Substitutions in a nanobody directed against an acylphosphatase

The target is an acylphosphatase from the PVC group of bacteria.

Target sequence: MSAETTHLQARFHGRVQGVGFRFYTIQLARGYAVSGFVRNEADGTVWLEAEGEEAEVKRFLGALREGMSAFIRQCDETYGCREPQFSGFNLG

Starting nanobody, numbered sequentially rather than by an antibody scheme: QVQLQESGGGLVQAGGSLRLSCAVSGIILSPYVLYWYRQAPGKQRELVAIIVSGDQTFYADSAKGRFTISRDNTKNTVYLQMDNLKPEDTAVYYCNASNIDGDYWGQGTQVTVSS

Modelled complex:
């Protein structure tokens, strides 16, 4: 029986494509105990999913928002709880 | 008028070091994310290093452990220290200051690493 983990879904609006956002996200994730992915969306947004312990996922998102704050107009985030589905942190 | 001007490029033997500087005028650096990129002949421009607000730094795998990005906000200058240089580091290096409102590039400085 798998333990549930915190699951973050986030969408970033702003000047978030073509600025190294996904590169930064993957490098940042190496310093946190999180798994998930980041991808560009056709509508110009960046989509992020991350899972891990609740405090760690929140710290990760906070660090990402702070580091890329110069490009982010809005971040829409939703937290849930589910069985782990990701291995590592990758481009989606 | 905003101006980014790189300097410190040149010819160096493999194993050597160079320090690139990017002098910035017309803007204050602090609200910008700062980058070094490079472009070798026949290749796409690639990101080398980022320094974000709060001075956290990140590097491409090809640069990690050898290159160090830094900035001095009082001098309005960005640096790239490049150590243990290899022929594959040969490229034009560009600094970039960017945020949601602006995107500013230098003209580039040539780095050539001979074997």

All structures and binding outcomes described here are computed predictions, and none comes from an experiment.

The first variant carries p.Ile50Lys, p.Phe58Leu and p.Ile100Leu, and predicted binding is greatly reduced relative to the parent, here the starting nanobody. In the parent, Ile50 of CDR2 rests on target Phe23, and Phe58 covers target Tyr24, Gln27 and Leu28. Ile100 of CDR3 lies against target Arg15 and Phe71 and forms a main-chain hydrogen bond with Ala70. The variant cannot be placed reliably on the target. A charged lysine against Phe23 is a plausible liability, although its effect is not isolated.

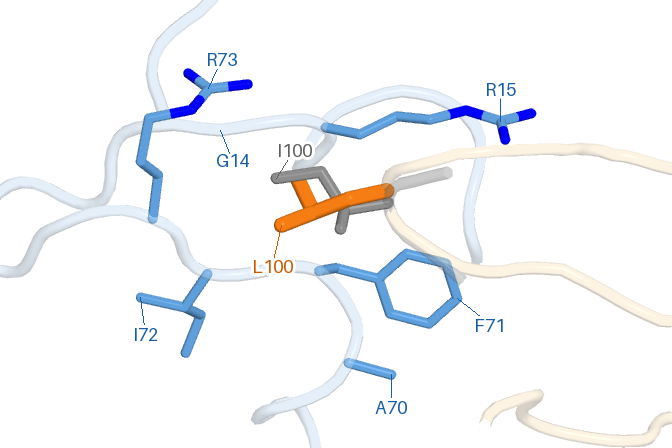
Position 100 in p.Ile100Leu, with the old side chain in gray, the new in orange and target residues, including Arg15, Ala70 and Phe71, in blue. Only one of the repeated predictions is pictured each time, with dashes for its possible hydrogen bonds; some don't hold up in repeat predictions, and the text doesn't count them.

Combining p.Tyr35Val in CDR1 with p.Ser98Leu in CDR3 is expected to hurt binding severely. Tyr35 hydrogen-bonds to the backbone of target Val19 and contacts Val19 and Phe71, while Ser98 hydrogen-bonds to target Arg15 and also meets Phe71. Neither replacement has a hydroxyl, and valine lacks the reach of tyrosine. This may explain why no dependable complex emerges.

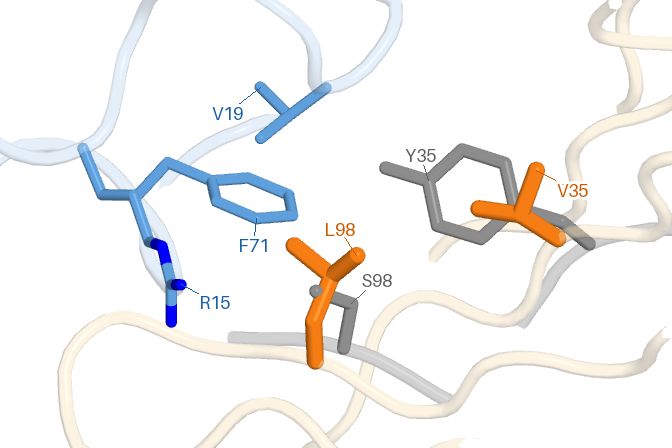
p.Ser98Leu and p.Tyr35Val beside target Arg15, Val19 and Phe71.

With p.Val52Thr and p.Asn99Asp, predicted binding is reduced. Thr52 in CDR2 meets target Tyr24 and Gly67 as valine does, and Asp99 in CDR3 keeps both the backbone hydrogen bond to target Arg15 and the contact with Ala70. The contacts therefore do not explain the loss.

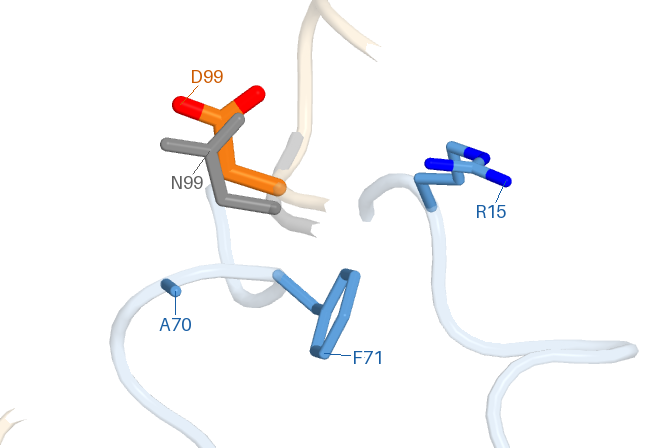
p.Asn99Asp with target Arg15, Ala70 and Phe71.

The single substitution p.Ile100Met improves predicted binding. Methionine preserves the main-chain bond to target Ala70 and the contact with Phe71, and it trades Arg15 for Ile72 and Arg73. Its flexible, unbranched side chain probably follows this target segment better than isoleucine can. Elsewhere, nanobody Tyr35 loses touch with Phe71, and Asn99 with Ala70. This variant becomes the parent.

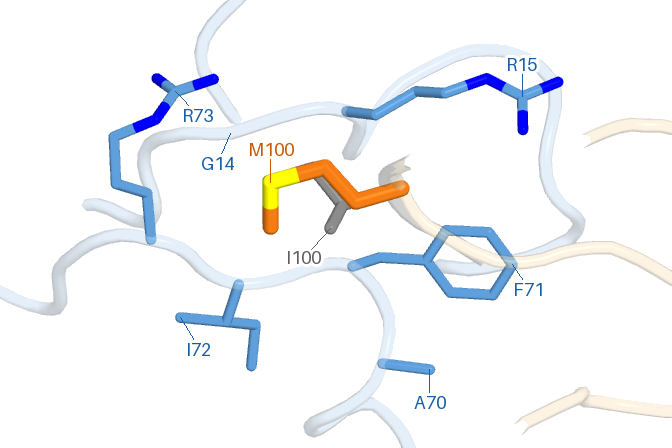
p.Ile100Met among target Arg15 and residues Ala70 to Arg73.

Predicted binding falls sharply when p.Pro31Val in CDR1 accompanies p.Asn99Tyr. Residue 31 only grazes target Ala70 in either form. Tyr99 keeps the backbone bond to target Arg15 and adds contact with Ala70, while Met100 gains target Gly14 and Arg15, and Ser98 loses its hydrogen bond to Arg15. The aromatic ring may disturb CDR3, or removing proline may loosen CDR1.

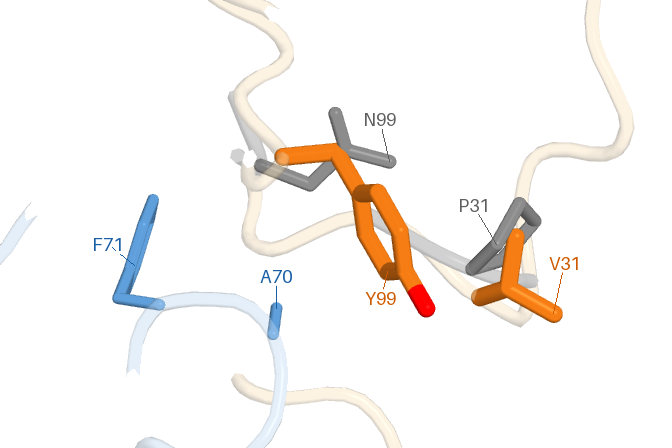
p.Asn99Tyr and p.Pro31Val near target Ala70 and Phe71.

The next variant combines p.Ile50Val, p.Asn99Trp and p.Met100Phe, and its predicted binding is much reduced. It has no trustworthy placement. Valine shortens the side chain facing target Phe23, and adjacent rigid rings now occupy the CDR3 positions that engage Arg15 and Ala70 to Arg73. Crowding is possible, but no single substitution can be blamed.

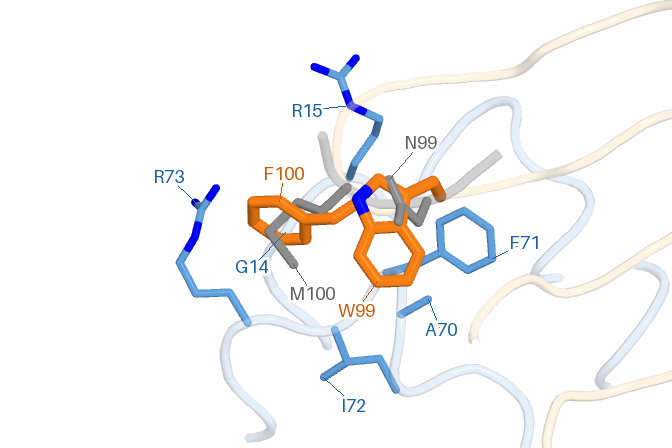
p.Met100Phe and p.Asn99Trp with target Arg15 and residues Ala70 to Arg73.

Together, p.Val52Thr and p.Phe58Glu are expected to help binding. Thr52 retains target Tyr24 and Gly67 but gives up Met68, which valine touches in this parent. Glu58 retains Tyr24 and Gln27 and no longer reaches Leu28. Nanobody Ile50, Ala60 and Met100 gain contacts with target Tyr24, Phe23 and Arg15, respectively. Removing the ring may let the nanobody settle more closely against the target helix. Both substitutions join Met100 in the new parent.

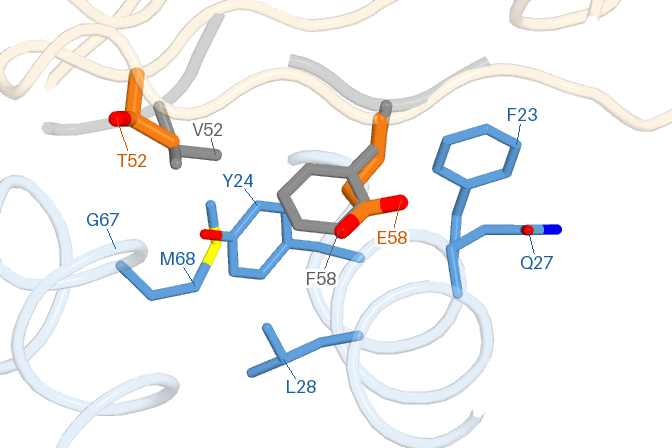
p.Phe58Glu and p.Val52Thr with target Tyr24, Gln27, Leu28, Gly67 and Met68.

A variant bearing p.Ile28Thr, p.Gln56Thr and p.Glu58Leu shows reduced predicted binding. Nanobody residue 28, in CDR1, makes no stable target contact before or after. Gln56 in CDR2 hydrogen-bonds to target Tyr24, whereas the shorter threonine only brushes it. Leu58 restores contact with target Leu28. Either the lost bond or the hydrophobic bulk at position 58 could be responsible.

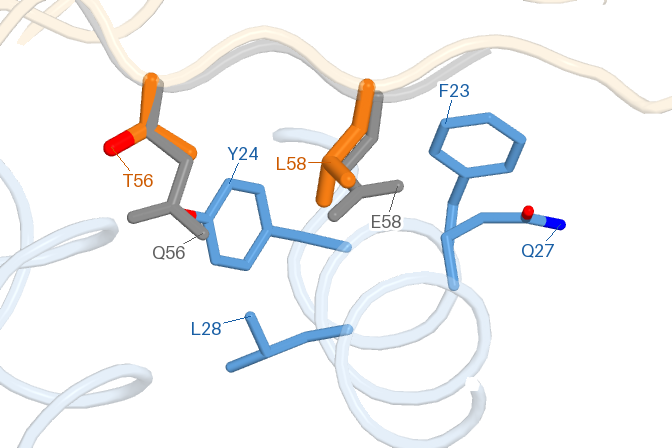
p.Glu58Leu and p.Gln56Thr beside target Tyr24, Gln27 and Leu28.

On its own, p.Asn99Ile greatly reduces predicted binding, leaving the complex uncertain. Asn99 bonds to target Arg15 through its backbone, which isoleucine could in principle also do. The asparagine side chain may therefore matter indirectly, by supporting the loop conformation that presents this backbone.

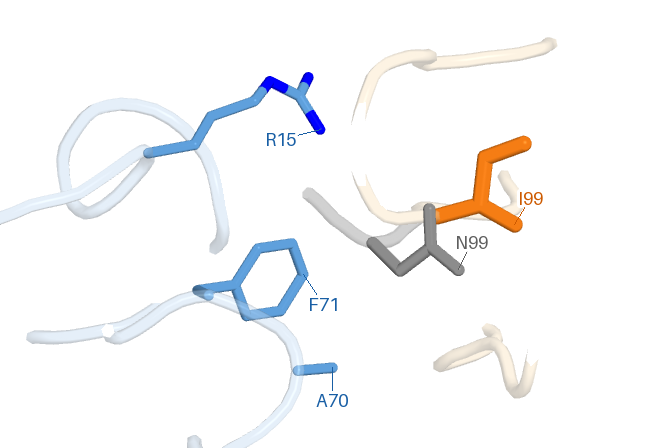
p.Asn99Ile, overlaid on the parent's pose, with target Arg15, Ala70 and Phe71.

Pairing p.Tyr59Asp with p.Asn99Asp is expected to hurt considerably, and no reliable binding geometry results. Tyr59 in CDR2 has only glancing contact with target Phe23 and Gln27, so its ring may serve mainly to support the nanobody's own structure. The bond from Asn99 to target Arg15 may also depend on a loop shape that aspartate supports less well.

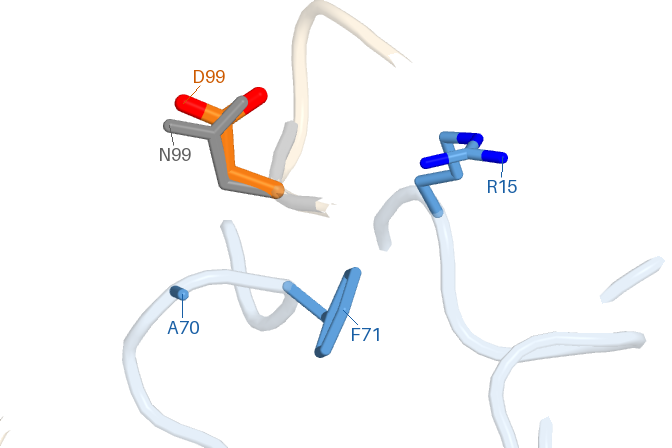
p.Asn99Asp, overlaid on the parent's pose, near target Arg15, Ala70 and Phe71.

For p.Thr52His, p.Ser53Val and p.Asp103Gly together, predicted binding is again far lower, with no well-defined complex. Histidine needs more room than threonine beside target Tyr24 and Gly67, while Ser53 has no lasting target contact to lose. Glycine at position 103 of CDR3 cannot form the parent's salt bridge to target Arg15, a likely but unproven cost.

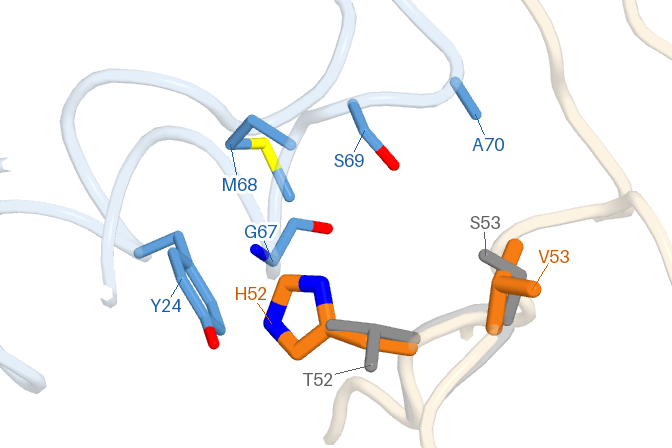
p.Thr52His and p.Ser53Val, overlaid on the parent's pose, with target Tyr24 and residues Gly67 to Ala70.

Predicted binding is essentially unchanged by p.Glu58Ile with p.Ser98Lys. Ile58 adds target Phe23 to the contacts with Tyr24 and Gln27, without reaching Leu28. Lys98 gives up the serine's hydrogen bond to target Arg15 and lies against Val19 and Phe71, presumably through its aliphatic stem. The substitutions may be neutral or may offset each other, and the parent is retained.

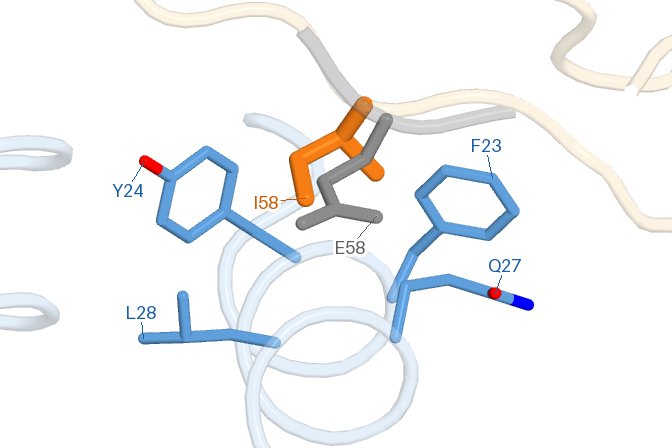
p.Glu58Ile with target Phe23, Tyr24, Gln27 and Leu28.

Introducing p.Val33Thr, p.Glu58Tyr and p.Tyr59Asn greatly reduces predicted binding, and the variant cannot be positioned with confidence. Threonine makes the CDR1 side chain facing target Phe71 more polar, tyrosine returns a ring to the site beside Tyr24 and Gln27, and asparagine removes the neighboring ring. Any of these could contribute.

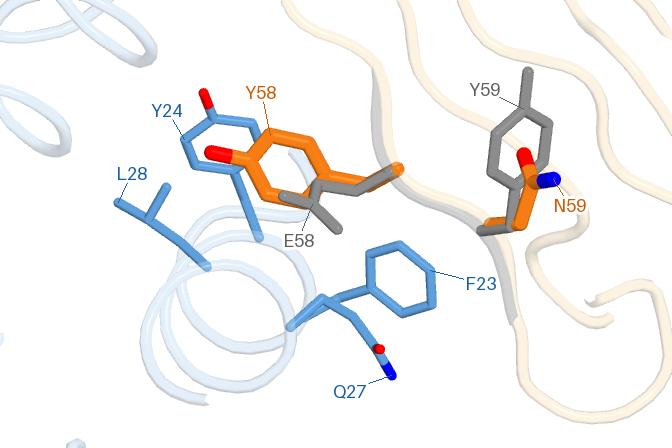
p.Glu58Tyr and p.Tyr59Asn, overlaid on the parent's pose, beside target Phe23, Tyr24, Gln27 and Leu28.

The combination of p.Glu58Phe and p.Ser98Ala is expected to hurt binding markedly. Phe58 extends to target Leu28 as well as Tyr24 and Gln27. Ala98 keeps the contact with target Phe71 but cannot supply the hydrogen bond to Arg15.

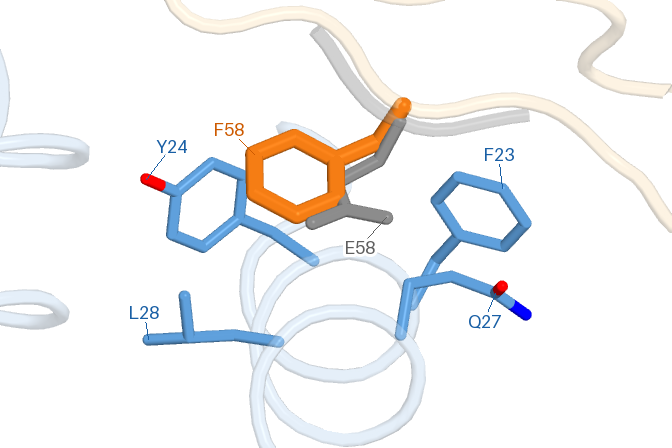
p.Glu58Phe with target Tyr24, Gln27 and Leu28.

With p.Glu58Phe alone, predicted binding is also greatly reduced, so this substitution suffices for a large loss without p.Ser98Ala. The ring again reaches target Leu28, while nanobody Met100 loses contact with Arg15. Bulk at position 58 may shift the nanobody at the expense of CDR3. The result also suggests that removing this ring drives the earlier gain from p.Val52Thr with p.Phe58Glu.

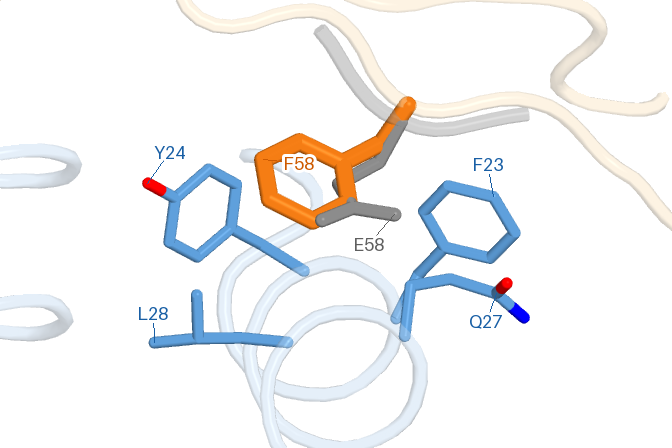
p.Glu58Phe as a single substitution, beside target Phe23, Tyr24, Gln27 and Leu28.

With p.Ile28Ser, p.Glu58Ala and p.Ser98Lys, predicted binding is improved. Ser28, like the isoleucine it replaces, has no steady contact with the target. Ala58 still meets target Tyr24 and Gln27, suggesting that a methyl group is sufficient there. Lys98 again exchanges the bond to target Arg15 for contact with Val19, while keeping Phe71. The gain cannot be assigned to one substitution, and all three are retained.

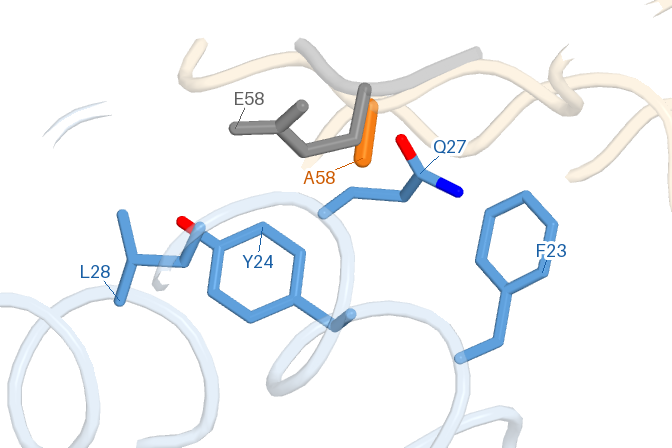
p.Glu58Ala with target Phe23, Tyr24, Gln27 and Leu28.

This variant is the best of the series, with predicted binding greatly improved over the starting nanobody and a confidently modelled interface. It carries p.Ile28Ser, p.Val52Thr, p.Phe58Ala, p.Ser98Lys and p.Ile100Met.

Final sequence: QVQLQESGGGLVQAGGSLRLSCAVSGISLSPYVLYWYRQAPGKQRELVAIITSGDQTAYADSAKGRFTISRDNTKNTVYLQMDNLKPEDTAVYYCNAKNMDGDYWGQGTQVTVSS

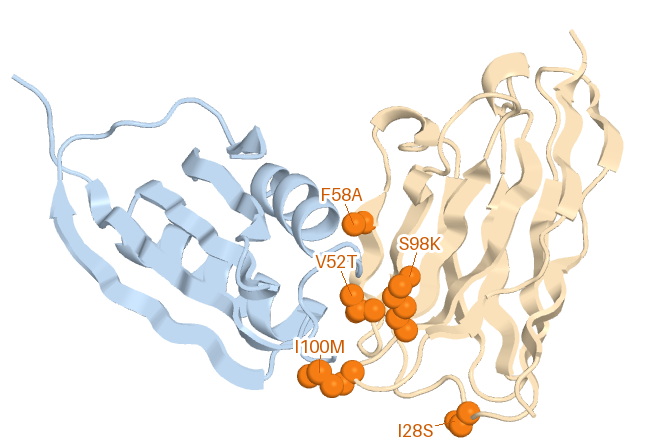
The final complex, with the target in pale blue, the nanobody in pale orange and side chains that differ from the start as orange spheres.

On the target's loops, the predictions favor nonpolar contact around Phe71, supplied by nanobody Val33, the stem of Lys98 and a flexible methionine at position 100, whose backbone bonds to target Ala70. Target Arg15 takes a salt bridge from Asp103 and backbone hydrogen bonds from Asn99 and Gly102, while Tyr35 bonds to the backbone of target Val19. On the helical surface, nanobody Leu47, Ile50 and Ala60 cover target Phe23, and the compact Thr52 and Ala58 meet Tyr24. Framework Asp61 and Lys64 provide polar partners for target Arg30 and Gln27, respectively, although Lys64 also lies near the like charge of Arg30. Many of these roles are inferred from contacts rather than isolated substitutions.

The predictions most clearly disfavor phenylalanine at position 58 and isoleucine at position 99. Alanine or glutamate appears to suit position 58, where side chains that reach target Leu28 accompany weaker predicted binding. Asparagine is best kept at position 99, since every variant replacing it is predicted to bind less well.